Designing a nanobody against a Roadblock/LAMTOR2 domain protein

The target is a Roadblock/LAMTOR2 domain-containing protein from Gammaproteobacteria, possibly just one domain of it. Its site is largely helical, with adjoining loops.

Target sequence: MPANTELRDYADSAFGQHMENYAAIDLICLATSDGFPIVSRSLDRIHFELDTLAAASSTLHSVSNAVSKQILLKPFRVAFIESEKGNVAFVSLQLQQGEFVLTMSADESMNIGQLRVMISRLAEQISNNFH

Starting nanobody: QVQLVQSGGGLVQAGGSLRLSCAASVRLSSIFLIGWYRQAPGKQRELVADILNDGGTLYADSGKGRFTISRDNAKNTVYLQMNRLKPEDTAVYYCHAVLKDYGGAQAWGQGTQVTVSS

Folding the sequences together gives this model.
Amino acid sequence: MPANTELRDYADSAFGQHMENYAAIDLICLATSDGFPIVSRSLDRIHFELDTLAAASSTLHSVSNAVSKQILLKPFRVAFIESEKGNVAFVSLQLQQGEFVLTMSADESMNIGQLRVMISRLAEQISNNFH
Amino acid sequence: QVQLVQSGGGLVQAGGSLRLSCAASVRLSSIFLIGWYRQAPGKQRELVADILNDGGTLYADSGKGRFTISRDNAKNTVYLQMNRLKPEDTAVYYCHAVLKDYGGAQAWGQGTQVTVSS
Repeated sequence: MPANTELRDYADSAFGQHMENYAAIDLICLATSDGFPIVSRSLDRIHFELDTLAAASSTLHSVSNAVSKQILLKPFRVAFIESEKGNVAFVSLQLQQGEFVLTMSADESMNIGQLRVMISRLAEQISNNFH
Repeated sequence: QVQLVQSGGGLVQAGGSLRLSCAASVRLSSIFLIGWYRQAPGKQRELVADILNDGGTLYADSGKGRFTISRDNAKNTVYLQMNRLKPEDTAVYYCHAVLKDYGGAQAWGQGTQVTVSS
């Protein structure tokens, strides 16, 4: 955990900037691939338990990775959950500090393709600073 | 498909200003977001600034307070005003757009060189 302080502070700032500038985004979370939360930002109306979300994203990462490796012989990169009132994306991040999962959810005003671009850009921003 | 035509780059001394332009072949109302990336020699490309259809903007830390993105819907053009330029701003700047379609189709401009001499 102490080794991730610079990552946490950078991500917290970047999440805040995105939440302020892109109204459709309602939650962003960074966790280790084995389920330990690093940092999150969400709108006040969003209720979630951070430890539960981090654990869920770890499970999604492991299962998605297993499927991708079995079928394509390649590691997992991104997964989407399309729901009735919004979409959630999960992106695998390989950083110098280890493997992480970035999660972003947005309301229905941001479609899957737009969400894919937004989470990919945030992931690239983080990766460029901690690769 | 969608074409993004860039203009406005060039050579400028440190402390100077440049305005980059990006003209789209479609109405800006068809575009979800549009903005600029830059890539310096030996470095990875990085976001500089963008503007969403609803007016929301994002600025990378490297240009925050010095760069301003704006749009002119009548001309289907987006502008990046870069002030107080530094040698470290030297890069190829690429206009980038994401369309409103379900797939989030992307378009890139041809790139324009910005060189800031000391």

Numbering is sequential along each chain, with no antibody scheme applied. The site brings together the target's stretch from Gln17 to Tyr22, the loop residue Asn111 and the helix that follows it. Initially, the nanobody's CDR2 lies against the first stretch, CDR3 meets the start of the helix, and CDR1 sits farther along it.

All structures and binding effects here are computed; nothing has been measured. Each candidate carries replacements in the nanobody and is compared with the reference, the best design so far.

1. Q: What does F32I+V98I do to the starting design? A: Predicted binding is weaker. The binder's Phe32, in CDR1, rests on target Gln114 and Met118, and Val98, in CDR3, rests on target Val117. The candidate has no reliable pose. Both positions stay hydrophobic, so shape may matter, though the two effects cannot be separated here.

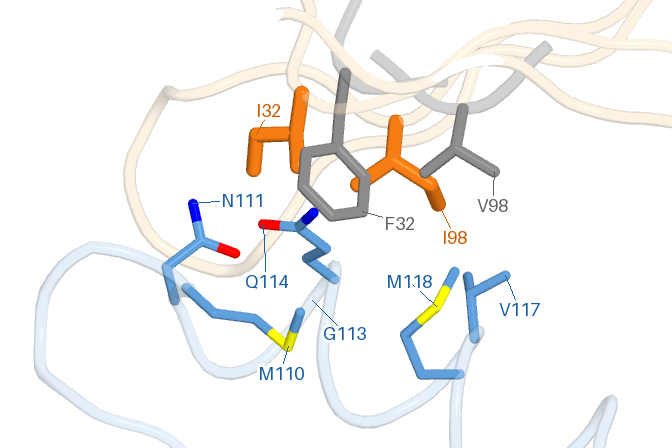
F32I+V98I near target Gln114, Val117 and Met118, with old side chains gray, new ones orange and target residues blue. Throughout, dashed lines are the polar contacts of just the one model drawn; the discussion ignores those that don't recur across predictions.

2. Q: How does L33Y+D54Q fare? A: It has weaker predicted binding. Leu33 in CDR1 only grazes target Met118 and Arg121, while Asp54 in CDR2 has no steady partner. Both side chains grow and a negative charge disappears, but without a dependable model of the complex, the cause is unclear.

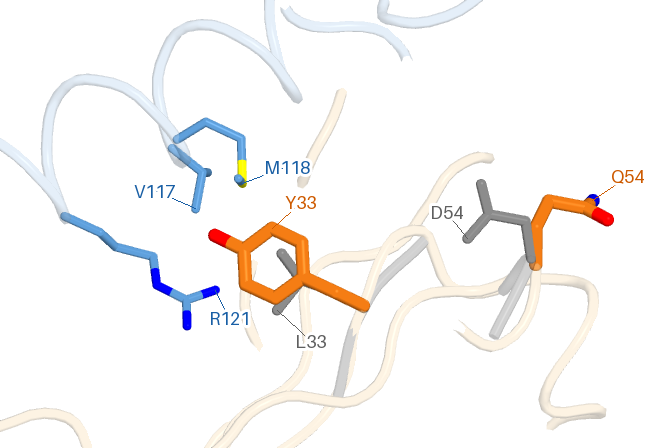
L33Y+D54Q laid onto the reference pose, near target Val117, Met118 and Arg121.

3. Q: What about L33A alone? A: Predicted binding weakens, and the nanobody's placement becomes uncertain. Although Leu33 has little contact with target Met118 and Arg121, its bulk may fill space or support CDR1 in a way that alanine's methyl group cannot.

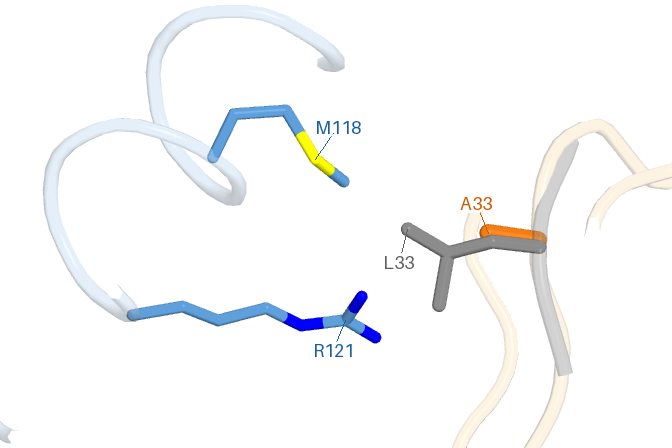
L33A beside target Met118 and Arg121.

4. Q: What happens with V98I by itself? A: The prediction is weaker binding. The binder's Val98 sits against target Val117, and with isoleucine no trustworthy pose emerges. One added carbon is enough to cost something, which suggests a snug fit and could account for the first candidate's result.

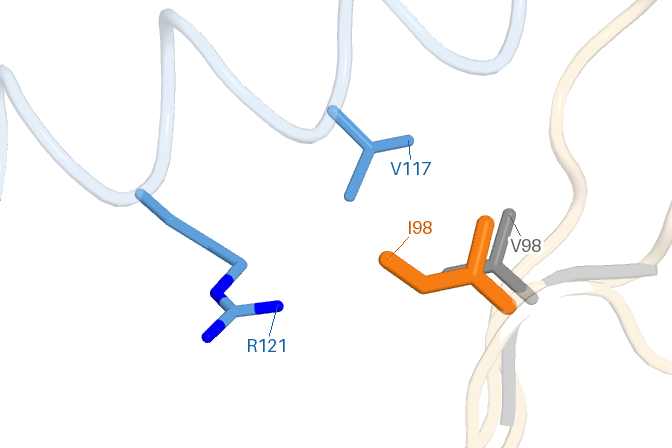
V98I beside target Val117 and Arg121.

5. Q: How does F32L+Y102F+G103F compare? A: Its predicted binding is weaker. In CDR3, Tyr102 hydrogen-bonds to target Glu82, touches Ile112 and pairs backbone to backbone with Gly113, while Gly103's backbone bonds to target Arg116. The candidate removes a hydroxyl and adds bulk here, and also loses the ring at 32. Its pose is unresolved, so no single replacement can be blamed.

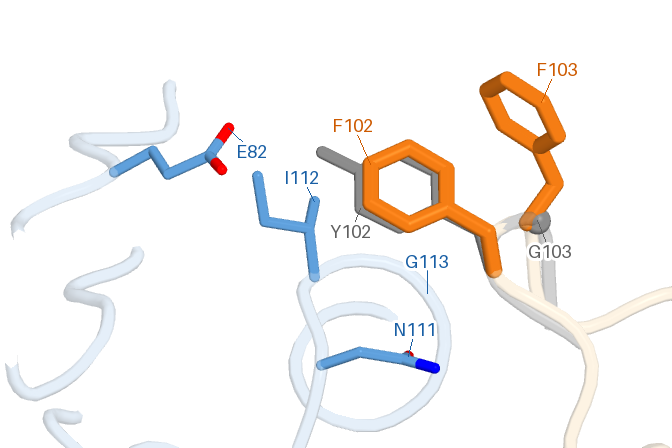
Y102F+G103F near target Glu82, Asn111, Ile112 and Gly113.

6. Q: What follows from L58H+G103Q? A: Predicted binding is stronger, and this becomes the reference. In CDR2, Leu58 touched target Gln17, His18 and Tyr22; histidine keeps only Tyr22. Gln103 preserves the backbone bond to target Arg116, and the binder's Tyr102 gains contact with target Asn111. Glutamine may steady CDR3 by being less flexible than glycine, but neither replacement is tested alone.

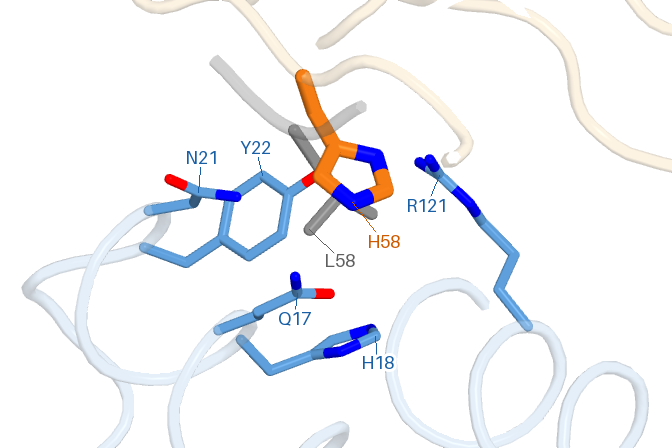
L58H near target Gln17, His18 and Tyr22.

7. Q: What is the effect of F32Y+L33V+G104N? A: Predicted binding is much weaker, with no settled pose. A hydroxyl is added to the ring facing target Gln114 and Met118, and its neighbor at 33 shrinks. Gly104, whose backbone bonds to target Arg116 in the reference, acquires a side chain. Any of these could disturb the fit along the helix.

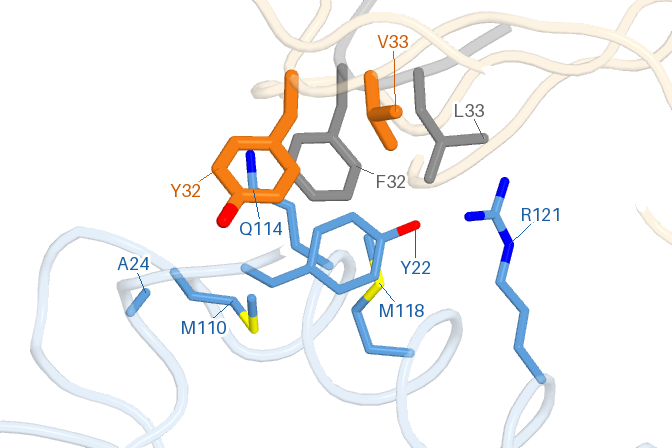
F32Y+L33V near target Gln114, Met118 and Arg121.

8. Q: And D50T+L52R+V98I? A: This candidate is predicted to bind far more weakly, and cannot be placed reliably. In CDR2, Asp50 forms a salt bridge with target Arg121, and Leu52 leans on target Tyr22. Threonine cannot supply that negative charge, and the new arginine may repel Arg121. V98I, already unfavorable alone, may add to the loss.

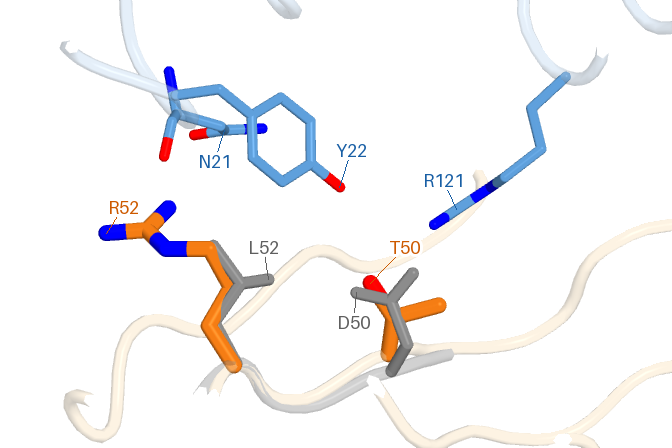
D50T+L52R laid onto the reference pose, near target Asn21, Tyr22 and Arg121.

9. Q: What does Y102F do on its own? A: It gives weaker predicted binding. Phenylalanine keeps the contact with target Asn111 and the backbone bond to Gly113, but loses the Glu82 hydrogen bond and the Ile112 contact. Removing the hydroxyl may leave an overly nonpolar side chain in polar surroundings.

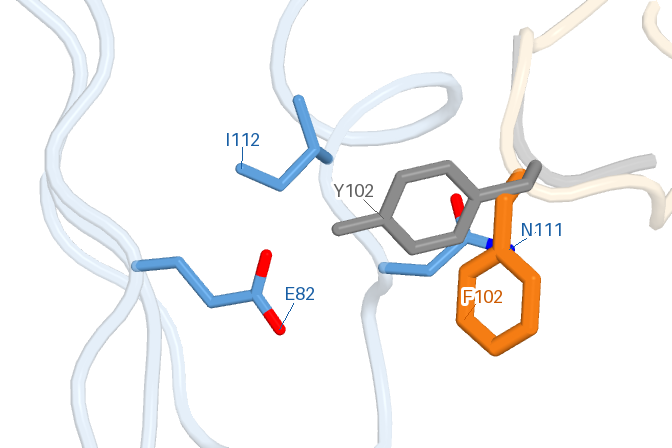
Y102F beside target Glu82, Asn111 and Ile112.

10. Q: How does the design respond to F32H? A: Predicted binding becomes much weaker. Phe32's contacts with target Gln114 and Met118 give way to an uncertain pose. Histidine is aromatic but smaller and more polar, so this lone replacement suggests that the patch prefers a full-sized, nonpolar ring.

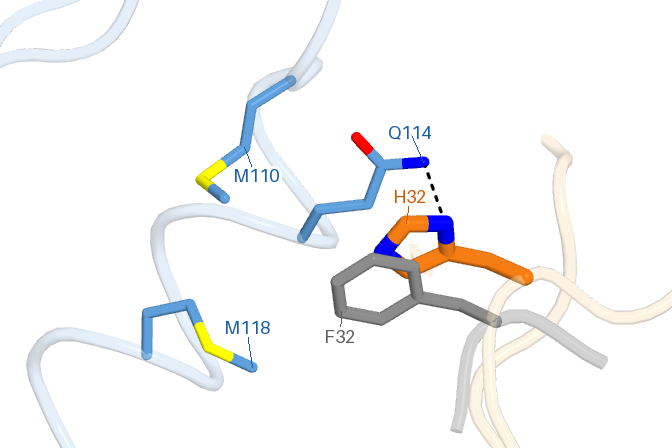
F32H near target Met110, Gln114 and Met118.

11. Q: What comes of D54Q+G56L? A: Binding is predicted to be weaker. Neither CDR2 position had a steady partner, and Gln54 still has none. Leu56 now reaches target Asn21, and the binder's His58 gains a hydrogen bond to that same residue. These added contacts do not explain the decline.

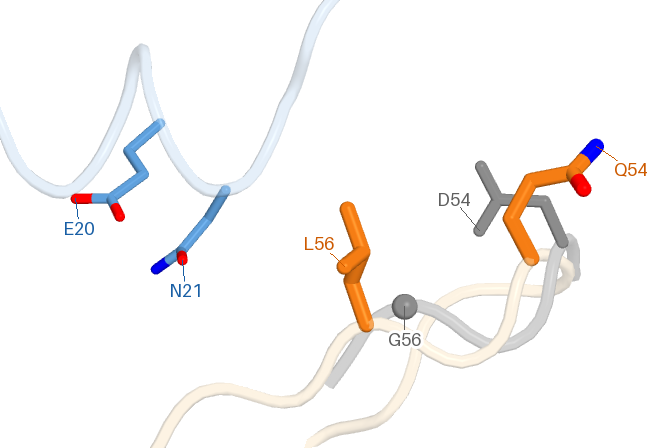
D54Q+G56L near target Glu20 and Asn21.

12. Q: Where does L33Y+N53D+G56L lead? A: To stronger predicted binding and a new reference, in which the pose shifts. Tyr33 lies against target Val117 and Arg121, where leucine made only glancing contact with the helix. Position 53, previously unengaged, now hydrogen-bonds to target Tyr22. Leu56 touches target His18, Asn21 and Arg121, and bonds to Arg121 through its backbone.

The binder's Phe32 also gains target Tyr22 and Val117, and Asp50 nestles against Arg121 as framework Leu47 leaves it. L33Y and G56L each appeared in a candidate with weaker predicted binding, so their value probably depends on the combination and its pose.

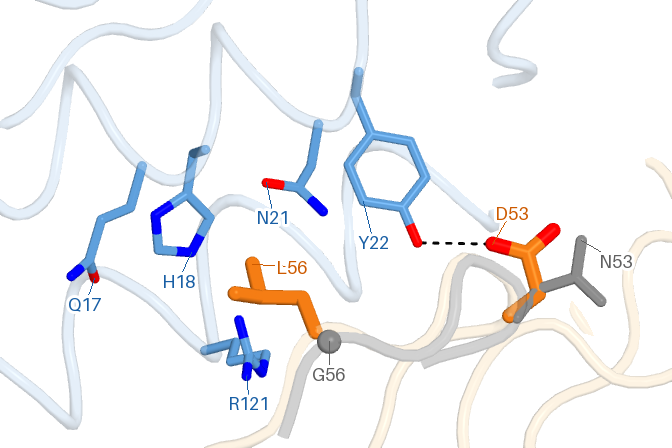
N53D+G56L near target His18, Asn21, Tyr22 and Arg121, with the two binders superposed.

13. Q: What changes with L56A+D101Y? A: Predicted binding turns weaker. Ala56 retains the backbone bond to target Arg121 but loses leucine's packing. Nearby, Asp53 loses its backbone bond to target Tyr22, and Asp54 its hold on target Asn21. In CDR3, Tyr101 drops the backbone bond to target Asn111, although Gly104 picks one up. Either loop could be responsible.

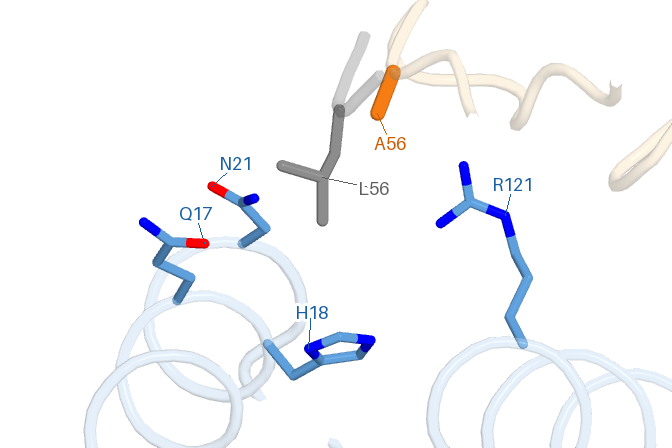
L56A near target His18, Asn21 and Arg121.

14. Q: How does F32L+D54N+D101N perform? A: Much weaker binding is predicted, and no convincing pose remains. In the reference, Phe32 spans target Tyr22, Gln114, Val117 and Met118; Asp54 bonds to target Asn21 and Tyr22; and Asp101's backbone bonds to target Asn111. Losing the ring is a plausible cause, given F32H, but two negative charges vanish as well.

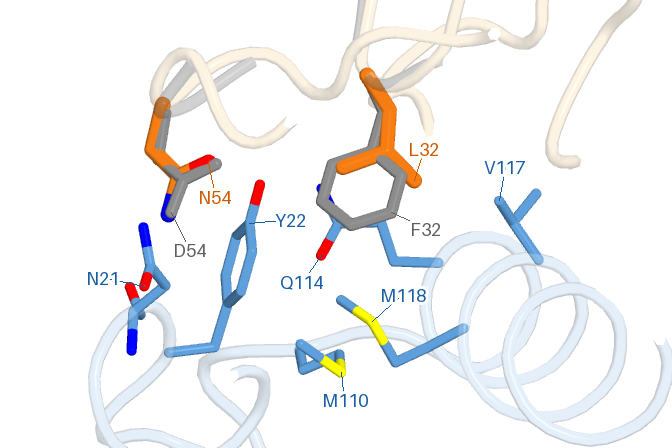
F32L+D54N laid onto the reference pose, near target Asn21, Tyr22, Gln114 and Met118.

15. Q: What does D54Q do alone? A: Predicted binding strengthens, making this the reference. Gln54 keeps the backbone bond and packing with target Tyr22 but gives up aspartate's other hydrogen bonds and the Asn21 contact. Leu56 also stops packing against target Arg121. The contacts do not explain the gain, though a neutral amide may be easier to bury than a charge. Earlier candidates with D54Q had other replacements and preceded the pose shift.

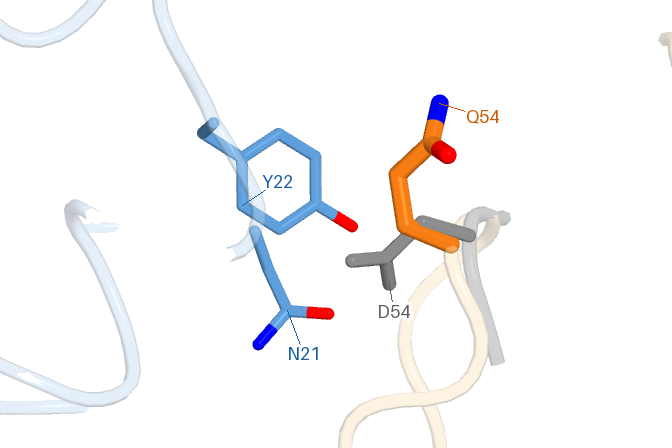
D54Q beside target Asn21 and Tyr22.

16. Q: What results from H58L+Y102R? A: The pair gives stronger predicted binding and is carried forward. Position 58, which now faces target Gln125, keeps that contact as leucine. Arg102 retains target Asn111 and the Gly113 backbone bond, while losing Glu82 and Ile112 just as phenylalanine did. Those contacts therefore seem dispensable here. Arginine may suit the polar surroundings, or the gain may come from Leu58.

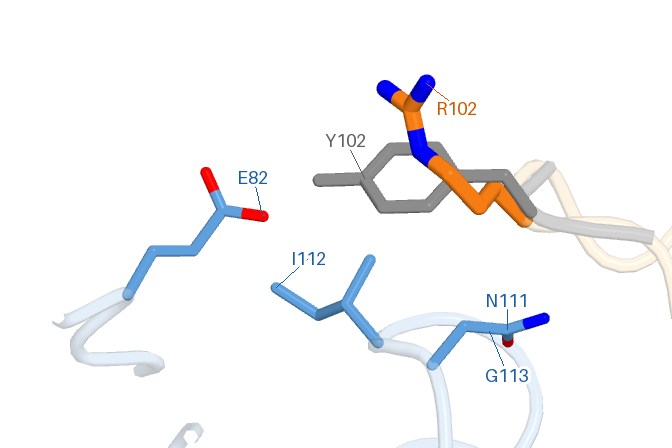
Y102R near target Glu82, Asn111, Ile112 and Gly113.

17. Q: What happens with D50Y+R102H? A: Predicted binding is far weaker, and the pose is indeterminate. Tyrosine removes Asp50's salt bridge to target Arg121 and adds bulk, while histidine shortens the side chain beside target Asn111. The lost charge pair is a likely cause, although position 50 is never changed alone.

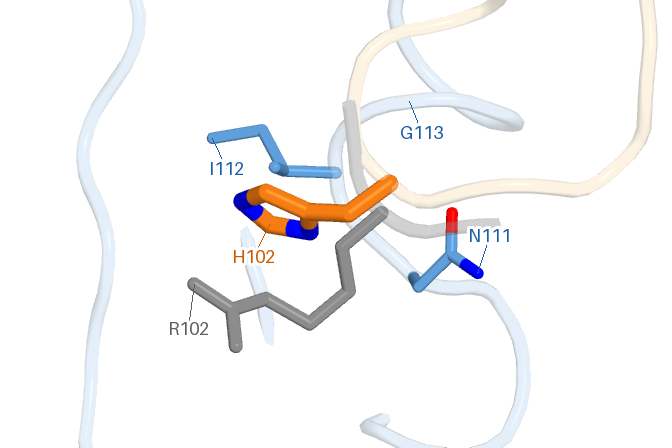
R102H near target Asn111, Ile112 and Gly113.

The best design is candidate 16, with a confidently modelled interface and much stronger predicted binding than the start. It carries L33Y+N53D+D54Q+G56L+Y102R+G103Q, with position 58 back to its original leucine.

Final nanobody: QVQLVQSGGGLVQAGGSLRLSCAASVRLSSIFYIGWYRQAPGKQRELVADILDQGLTLYADSGKGRFTISRDNAKNTVYLQMNRLKPEDTAVYYCHAVLKDRQGAQAWGQGTQVTVSS

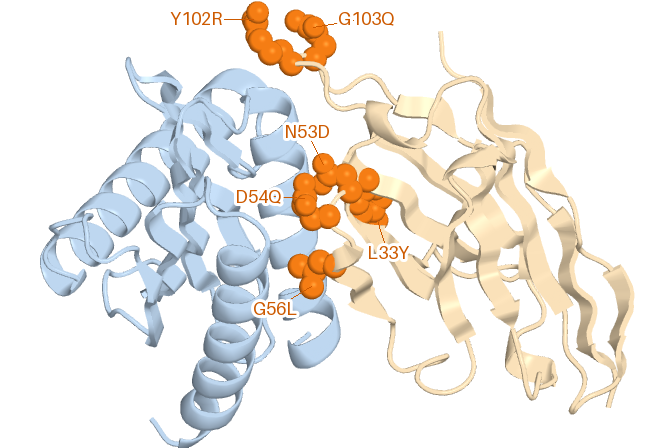
The final complex, with the target pale blue, the binder pale orange and side chains that differ from the start as orange spheres.

The predictions favor a binder that covers the target's Val117 and Met118 with well-fitted hydrophobic side chains and meets Arg121 with a negative charge. Phe32 supplies a nonpolar ring reaching from the helix to target Tyr22, Val98 a compact contact with Val117, and Asp50 the salt bridge. Tyr33 adds a broad surface against Val117 and Arg121, favored in combination with Asp53 and Leu56.

Around target Tyr22, the favored CDR2 combines Leu52 for packing, Asp53 for hydrogen bonding and a neutral Gln54. Leu56 covers target Gln17 and His18, and Leu58 meets Gln125. In CDR3, the backbones of Lys100 and Arg102 bond to target Asn111 and Gly113, respectively, and a large side chain with a polar tip appears to suit 102.

The predictions argue against histidine at 32, alanine at 33, isoleucine at 98 and phenylalanine at 102, each tested alone. With less certainty, because other replacements came along, they also discourage other substitutes for Phe32, removing Asp50's charge, placing a positive charge at 52 and shrinking Leu56.